# Redesigning an antibody Fv against the CS1 type fimbrial major subunit

The target was the CS1 type fimbrial major subunit from Gammaproteobacteria, possibly one domain of it: MPTEAFYVQPIGGDNWISTPQKLAYNPYTKKLDKLSKQMEAKSTIGSITGYLTNPAVMASGSDNIALSVKLGGVALSTTSTEVIKADDAKTGKLLELEVIPADAPVNGYAPGSYQGVVSMIFESEAP

The starting design was an antibody Fv: VH: EVKLEESGGGLVQPGGSMKLSCAASGFNFSRRNMDWVRQSPEKGLEWVAEIETKSEGYAIHYAESVKGRFTVSRDDSKSSVYLQMNSLRAEDTGIYYCSGVLFYYWGQGTLVTVSA VL: QVVLTQSPGIMSASPGEKVTITCSASSSTSDLYWFQQKPGTSPKLWIYSTSTRASGVPARFRGSGSGTSYSLTISRMEAEDAATYYCQQDKDGIWTFGGGTKLEIK

This is the structural model for those sequences.
Amino acid sequence: MPTEAFYVQPIGGDNWISTPQKLAYNPYTKKLDKLSKQMEAKSTIGSITGYLTNPAVMASGSDNIALSVKLGGVALSTTSTEVIKADDAKTGKLLELEVIPADAPVNGYAPGSYQGVVSMIFESEAP
Amino acid sequence: EVKLEESGGGLVQPGGSMKLSCAASGFNFSRRNMDWVRQSPEKGLEWVAEIETKSEGYAIHYAESVKGRFTVSRDDSKSSVYLQMNSLRAEDTGIYYCSGVLFYYWGQGTLVTVSA
Amino acid sequence: QVVLTQSPGIMSASPGEKVTITCSASSSTSDLYWFQQKPGTSPKLWIYSTSTRASGVPARFRGSGSGTSYSLTISRMEAEDAATYYCQQDKDGIWTFGGGTKLEIK
Repeated sequence: MPTEAFYVQPIGGDNWISTPQKLAYNPYTKKLDKLSKQMEAKSTIGSITGYLTNPAVMASGSDNIALSVKLGGVALSTTSTEVIKADDAKTGKLLELEVIPADAPVNGYAPGSYQGVVSMIFESEAP
Repeated sequence: EVKLEESGGGLVQPGGSMKLSCAASGFNFSRRNMDWVRQSPEKGLEWVAEIETKSEGYAIHYAESVKGRFTVSRDDSKSSVYLQMNSLRAEDTGIYYCSGVLFYYWGQGTLVTVSA
Repeated sequence: QVVLTQSPGIMSASPGEKVTITCSASSSTSDLYWFQQKPGTSPKLWIYSTSTRASGVPARFRGSGSGTSYSLTISRMEAEDAATYYCQQDKDGIWTFGGGTKLEIK
């Protein structure tokens, strides 16, 4: 019987994906830390592609900080992009999820409480 | 907290049989491939076997050195993976680890000694 | 089956020295894993996807390479880095490990 598997998920039992994550601010470097999480991805169907449903940002009122989102070193955008080729996806791969805040402008980040949601969609289709 | 706990090792004569168990907790066991890896001073780390998930038909892969002699199995309801070892040889002596999530998690290992 | 050959088999380094351990594959691989193991403990995944550090791995560790040639580099040796390091790869559902490199502190 043919079998199919497809998933992109955290590696541990901790359900961090459904809880708020904090990007710490370092006042000495004046930079926000990135989010770095370990993921597992596998597909016996074909390659794995990914996209963001909306541009990734966090906001405080009218002030925004853009977020770069990478999975396995591949930048995700609102355009679907291949993350893992079919041959690599068959056996499964560990991947790093990074959410990287943009650097502060010349005058630093505007003060505020910044919040946002990163919404990702992953797909796998036979060639 | 992820835990993998091997058991069932011990002393066995050449040609004998032994069954190892590994109990898992702290992750979605039924959706993860599980592997057995062994270690000896002479050979270092050596992958032994992998059993895939139910959605993959419980497909199994063996190292050539153990094919035909070892059988891997799993019981998803008990979150456990097993290694049945038959026709044991001196070169099968070593510490046997179970490992999961693409070798991210490892148990403490169980010692198997094959000696006359 | 892909054979991974590690070099050197054993080496010593003084604190602060740069350390490079190599892993050579008998045929081209797409990805490489590294494991650290200290006596009396289980192996720990150290590097995956050739160059990505596992959680908690110090930034002084760097993995690199492609094809048949891979390396693990420690930019500045520390006493806690003394361990045996193994490379690993898979091809066609068959996993293989290198023979290991024992790294000692001088």

All structures and binding outcomes here were computed, not measured. Numbering runs sequentially along each chain. Residues marked VH or VL belong to the binder, and all others to the target.

The starting Fv lay across several strands and their neighbouring loops. VH L102, in CDR-H3, rested against E40, G92, K93 and L94, while VH Y104 covered I11 and Q38. The framework residue VL Y48 hydrogen-bonded to Q38 and leaned on L94 and L95. Salt bridges joined VH R32 to E40, VH E56 to K42, and VL D31 to K93. Each new design was built from, and compared with, the best so far, called the incumbent.

## VH E52->Y + VH S55->A + VH V101->I + VL T52->I

Predicted binding was greatly improved, and this design became the incumbent. In CDR-H2, VH 52 went from grazing K42 to grazing T91, and VH A55 gave up the serine's backbone hydrogen bond to T3. VH 101 shifted from I11 to G12, while VL 52 stayed against E96. Nearby, VH N33 gained a hydrogen bond to K42, but VH G26 and VH R32 lost bonds to the target's backbone. The Fv may have settled into a better position, though these contacts did not explain so large a gain.

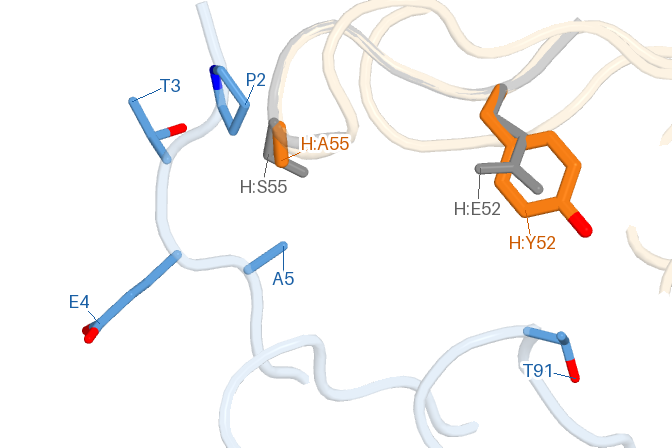
VH S55->A + VH E52->Y near T3, A5 and T91, with the old binder laid onto the new pose, old side chains gray, new ones orange and target residues blue. Only one of the repeated predictions is pictured each time, with dashes for its possible hydrogen bonds; the text follows the consensus of the predictions, so the two can differ.

## VH R31->V + VH Y52->T + VL Y48->S + VL R53->H

These substitutions were expected to hurt, and the incumbent stayed. Serine was too short to reproduce VL Y48's hydrogen bonds to Q38 and the L95 backbone, and only brushed L94. VH V31 lost most of the arginine's hold around Y7, and VH T52 had no lasting contact. A backbone bond from VL H53 to Q38 apparently could not compensate.

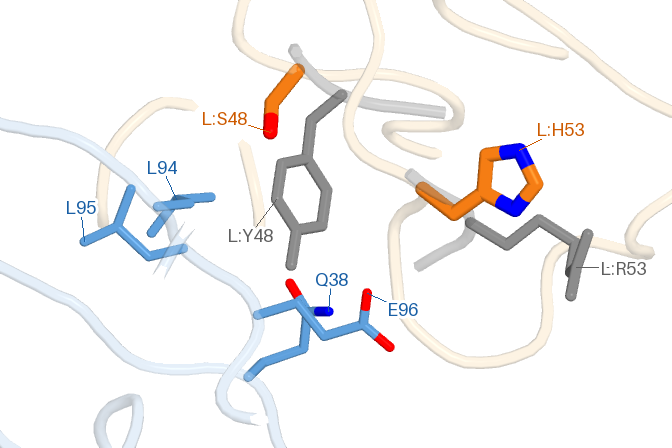
VL Y48->S + VL R53->H beside Q38, L94 and L95.

## VH T53->D + VH E56->N + VL R53->L

This combination was predicted to strengthen binding and was carried forward. Where threonine had only skimmed K42, VH D53 formed a salt bridge, taking over from VH E56. The neutral VH N56 instead hydrogen-bonded to the K90 backbone, and VH N33 reached the T91 backbone. Moving the negative charge plausibly let CDR-H2 hold both K42 and the adjacent surface. VL 53 remained marginal, near Q38.

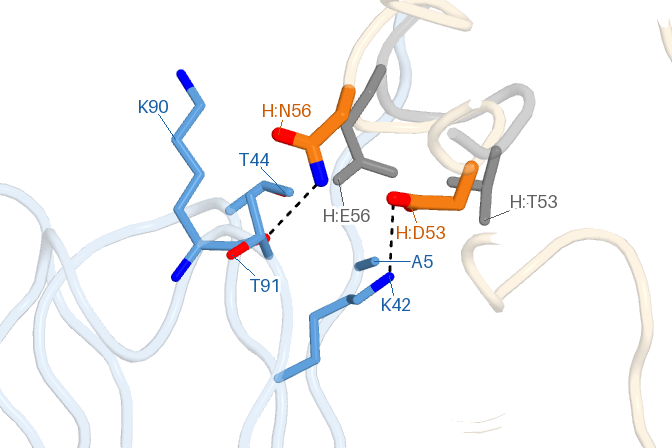
VH E56->N + VH T53->D around K42, T44 and K90.

## VH R31->F + VH L102->E + VH Y104->W + VL Y48->L

By the model, this design was much less likely to bind, and it was dropped. VL L48 kept L94 but, lacking a hydroxyl and a ring, lost Q38 and L95. VH E102 let go of G92 and K93, and VH F31 traded Y7 for A5. VH W104 spread beyond I11 to Q38 and L94, yet that extra coverage did not rescue the design.

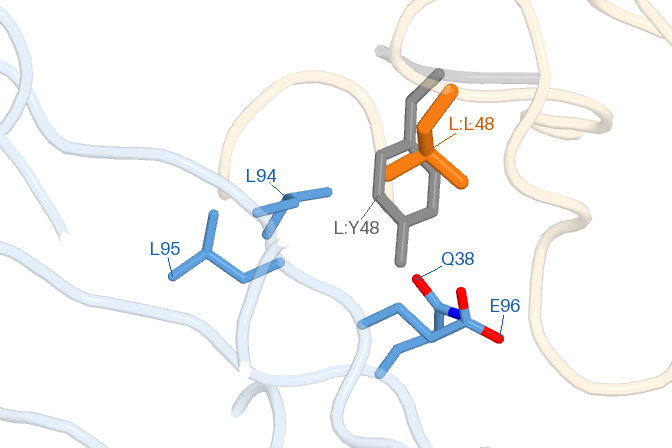
VL Y48->L facing Q38, L94 and L95.

## VH R31->D + VH D53->T + VH L102->N

Predicted binding was sharply reduced, so the incumbent stood. The model could not place this Fv reliably, leaving its new contacts unknown. The substitutions removed the arginine lying against Y7, the charge paired with K42, and the leucine covering G92 to L94. Any of these losses could have mattered.

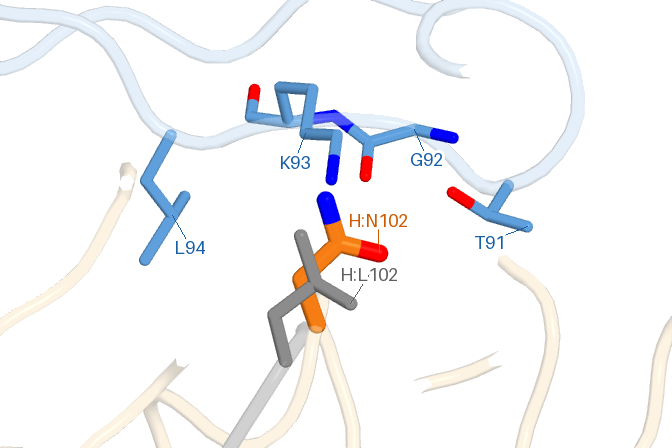
VH L102->N near G92, K93 and L94.

## VH D53->E + VH Y104->I + VL I52->L

Although chemically modest, this set was expected to hurt badly and was discarded. No dependable binding geometry emerged. VH 53 kept the charge that had served K42, VL 52 kept a hydrophobic side chain where it had met E96, and VH 104 lost the ring that had touched I11. The cause could not be isolated.

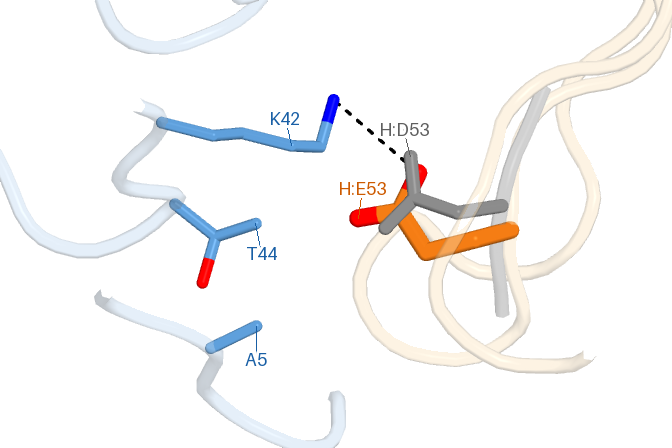
VH D53->E near A5, K42 and T44.

## VH N56->P + VH I101->T + VH L102->P

The model predicted weaker binding, and the incumbent remained. Proline offers no hydrogen-bond donor, and VH P56 left K90 for T44. VH P102 retained only L94 from the leucine's patch. VH T101, previously a peripheral position, bonded to the T91 backbone, but VH N33 and VH Y52 slid from T91 to K90. The rearranged loops apparently fitted less well.

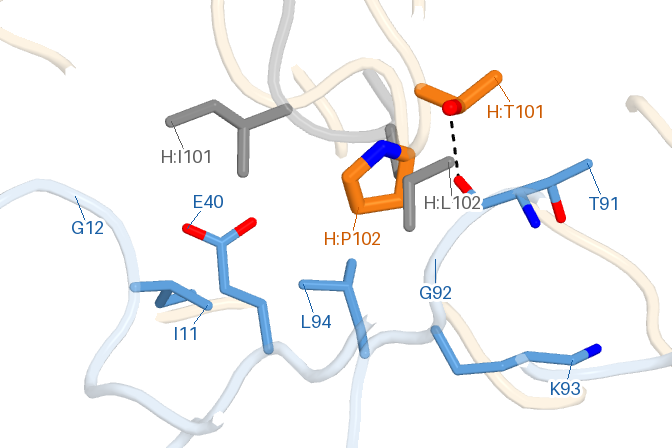
VH L102->P + VH I101->T near T91, G92, K93 and L94.

## VH R31->L + VH K54->R + VL D90->E

Predicted binding was improved, making this the new incumbent. In CDR-H1, VH L31 lay against both A5 and Y7, keeping the backbone bond to K42 while losing the one to Y7. Leucine suits such a small hydrophobic patch and was the most plausible contributor, though it was not tested alone. VH 54 still only brushed the target's N-terminus, and VL 90 had no persistent contact before or after.

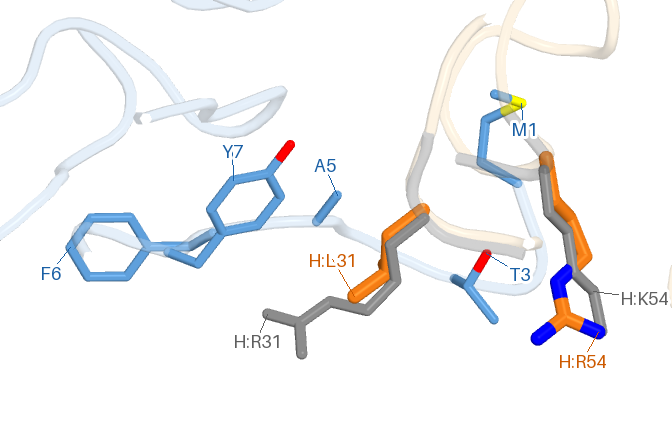
VH R31->L + VH K54->R beside M1, T3, A5 and Y7.

## VH R32->Y + VH N56->Y + VL D31->Y + VL Y48->V

These changes were predicted to weaken binding severely and were not kept. The Fv's placement became uncertain. Tyrosines replaced the charged partners of E40 and K93 and the small amide that had bonded to K90, while valine replaced the ring spanning Q38, L94 and L95. Disturbing so much of the polar network at once probably cost more than added bulk could repay.

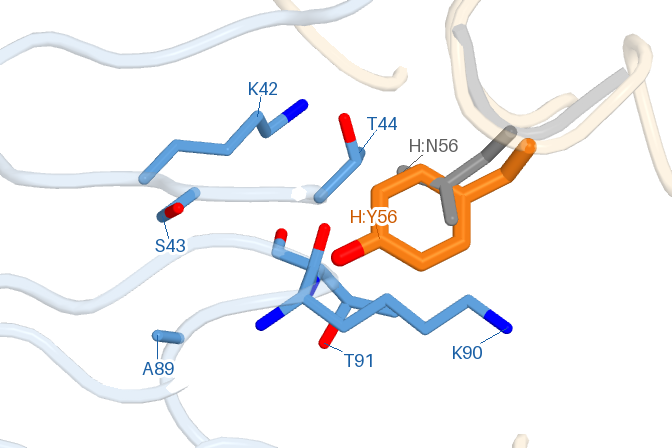
VH N56->Y near K42, T44 and K90, with the variant laid onto the earlier design's pose.

## VH Y52->I + VH Y104->G + VL Y33->I + VL I52->E

The incumbent survived, as this design was far less likely to bind, by the model. It yielded no trustworthy pose to inspect. Tyrosines that had met T91, I11 and, lightly, L94 were all gone. VL E52 also put an acid at a position that had faced E96, so both lost packing and charge repulsion were possible causes.

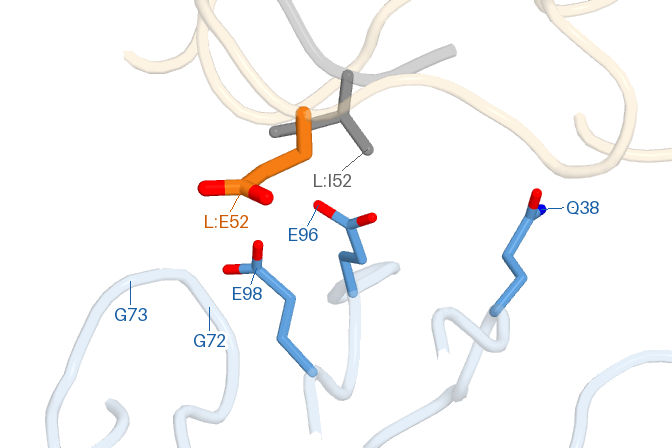
VL I52->E near E96 and E98.

## VH N33->H + VH D53->E + VH L102->Q + VL I52->N

Predicted binding was essentially unchanged, and the incumbent was retained. VH E53 preserved the K42 salt bridge, suggesting that glutamate alone had not caused the earlier collapse. VH H33 kept the T91 backbone bond but lost K42. VH Q102 stayed on L94 and exchanged its other packing for a hydrogen bond to the G92 backbone. VL N52 drew back from E96, while new contacts with M1 and P2 may have offset the losses.

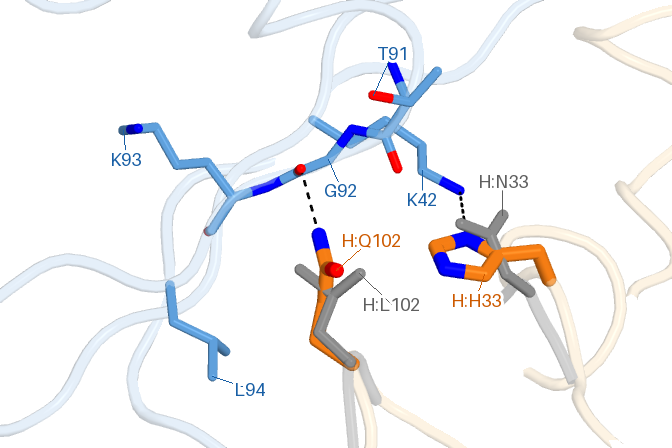
VH L102->Q + VH N33->H around K42, T91, G92 and L94.

## VH D53->L + VH N56->L + VL D31->N

A large drop in binding was predicted, and the design was set aside. Without their negative charges, VH L53 and VL N31 merely grazed K42 and K93. VH L56 touched T44 and K90 but could not supply the amide's hydrogen bond, and VH N33 lost its bonds to K42 and T91. This lysine-rich surface appeared to need polar partners.

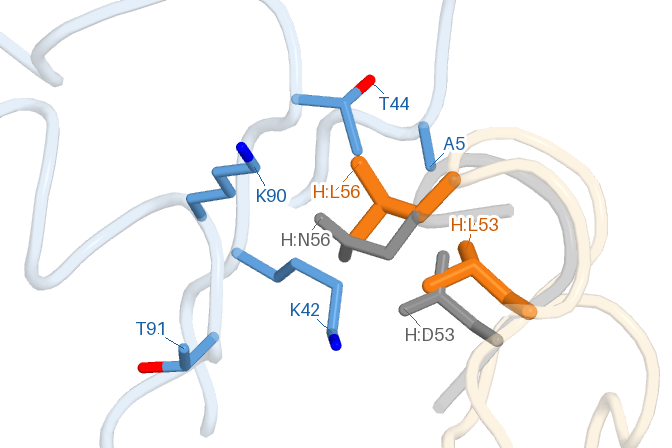
VH N56->L + VH D53->L near K42, T44 and K90.

## VH L31->G + VH D53->T + VH R54->K + VL E90->K

This set was expected to hurt, leaving the incumbent in place. VH G31 made a backbone bond to Y7 but had no side chain to cover A5 and Y7. VH T53 reduced the K42 salt bridge to a neutral hydrogen bond. Those were the likeliest costs, since the new lysines made only glancing contact, VH K54 with P2 and VL K90 with T91.

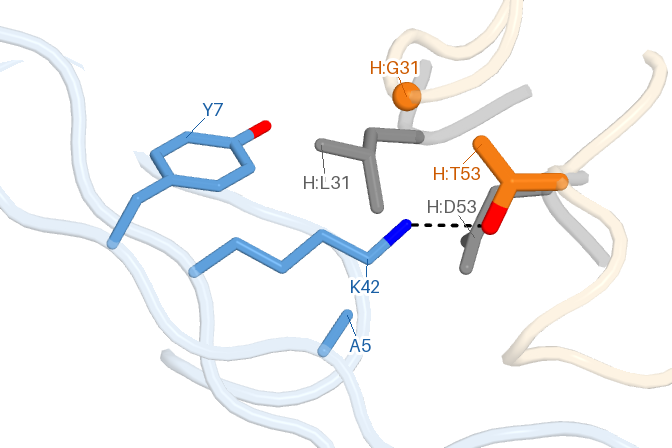
VH L31->G + VH D53->T beside A5, Y7 and K42.

## VH I101->Y + VH L102->Q + VL I52->R

Predicted binding was greatly reduced, and these substitutions were rejected. VH Y101 turned faint contacts into firm ones with I11, G12 and E40, including a hydrogen bond to E40. VL R52 added salt bridges to E96 and E98. VH Q102 behaved as it had when tolerated earlier, which cast suspicion on the other changes. The contacts did not explain the loss, a reminder that a busier interface need not be better.

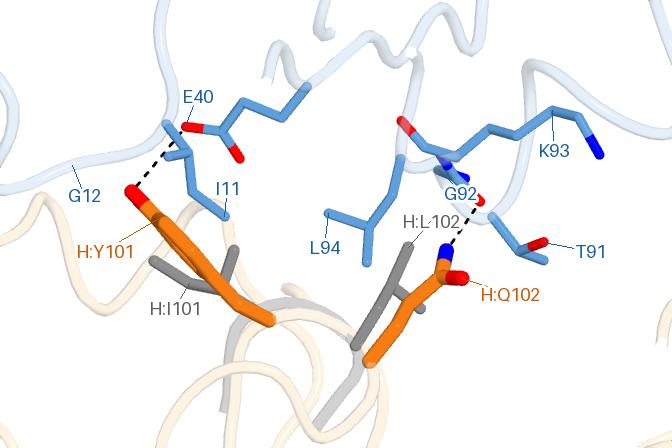
VH L102->Q + VH I101->Y around I11, E40, G92 and L94.

## VH Y52->L + VH D53->F + VH L102->Y

The model rated this design much less likely to bind, so the incumbent held. No convincing arrangement was found. VH 52 lost the ring that had met T91, and phenylalanine could not replace the salt bridge to K42. Tyrosine may also have been too bulky for the leucine's seat over G92, K93 and L94.

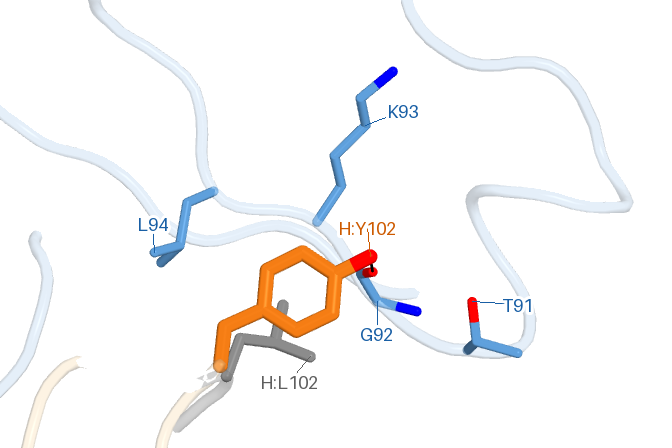
VH L102->Y near G92, K93 and L94.

## VH I101->M + VH Y104->V + VL D31->Y

These substitutions were predicted to weaken binding greatly and were not adopted. VH M101 stayed peripheral, and the shorter VH V104 left I11 for L94. VL Y31 hydrogen-bonded to D88 and K93 but gave up the salt bridge. Losing that charge pair or the ring at VH 104 could have been responsible.

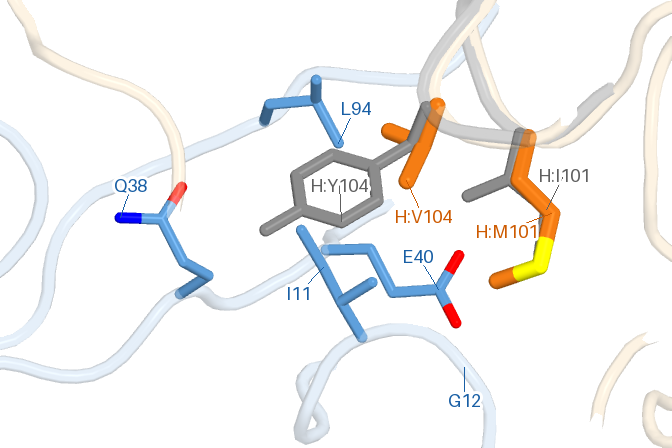
VH I101->M + VH Y104->V near I11, G12, E40 and L94.

## The overall best design

The best design was the incumbent established by VH R31->L + VH K54->R + VL D90->E: VH: EVKLEESGGGLVQPGGSMKLSCAASGFNFSLRNMDWVRQSPEKGLEWVAEIYDRANGYAIHYAESVKGRFTVSRDDSKSSVYLQMNSLRAEDTGIYYCSGILFYYWGQGTLVTVSA VL: QVVLTQSPGIMSASPGEKVTITCSASSSTSDLYWFQQKPGTSPKLWIYSTSILASGVPARFRGSGSGTSYSLTISRMEAEDAATYYCQQEKDGIWTFGGGTKLEIK

It also carried VH E52->Y + VH T53->D + VH S55->A + VH E56->N + VH V101->I + VL T52->I + VL R53->L. Its interface was modelled confidently, and its predicted binding was greatly improved over the start.

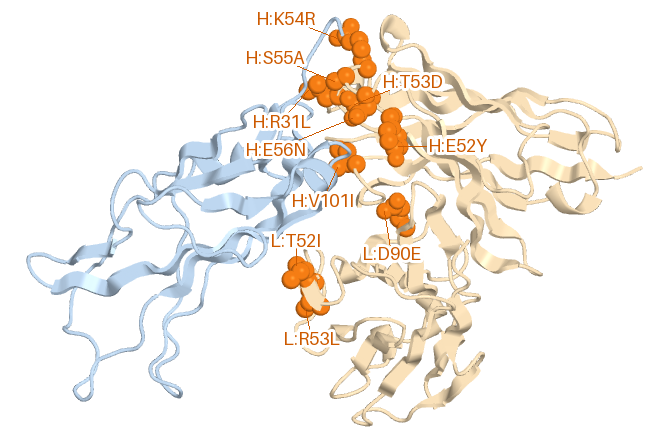
The whole final complex, with the target pale blue, the binder pale orange and side chains that differ from the start as orange spheres.

## What this target wants from a binder

Because substitutions came in groups, individual preferences remained inferences. The predictions favored matched charges: an acid at VH 53 for K42, aspartate at VL 31 for K93, and arginine at VH 32 for E40. Asparagines at VH 33 and VH 56 suited the backbone around K90 and T91, although histidine was tolerated at VH 33.

For packing, they favored leucine at VH 31 against A5 and Y7, and leucine at VH 102 over G92 to L94, where glutamine was tolerated in one combination. Tyrosines were preferred at VL 48 for Q38, L94 and L95, at VH 104 for I11, and at VH 52 for T91. Every design replacing one of those tyrosines fared worse.

The predictions argued against neutralizing the acids facing K42 and K93, putting hydrophobic residues at VH 56, or adding bulk and charge merely to gain contacts.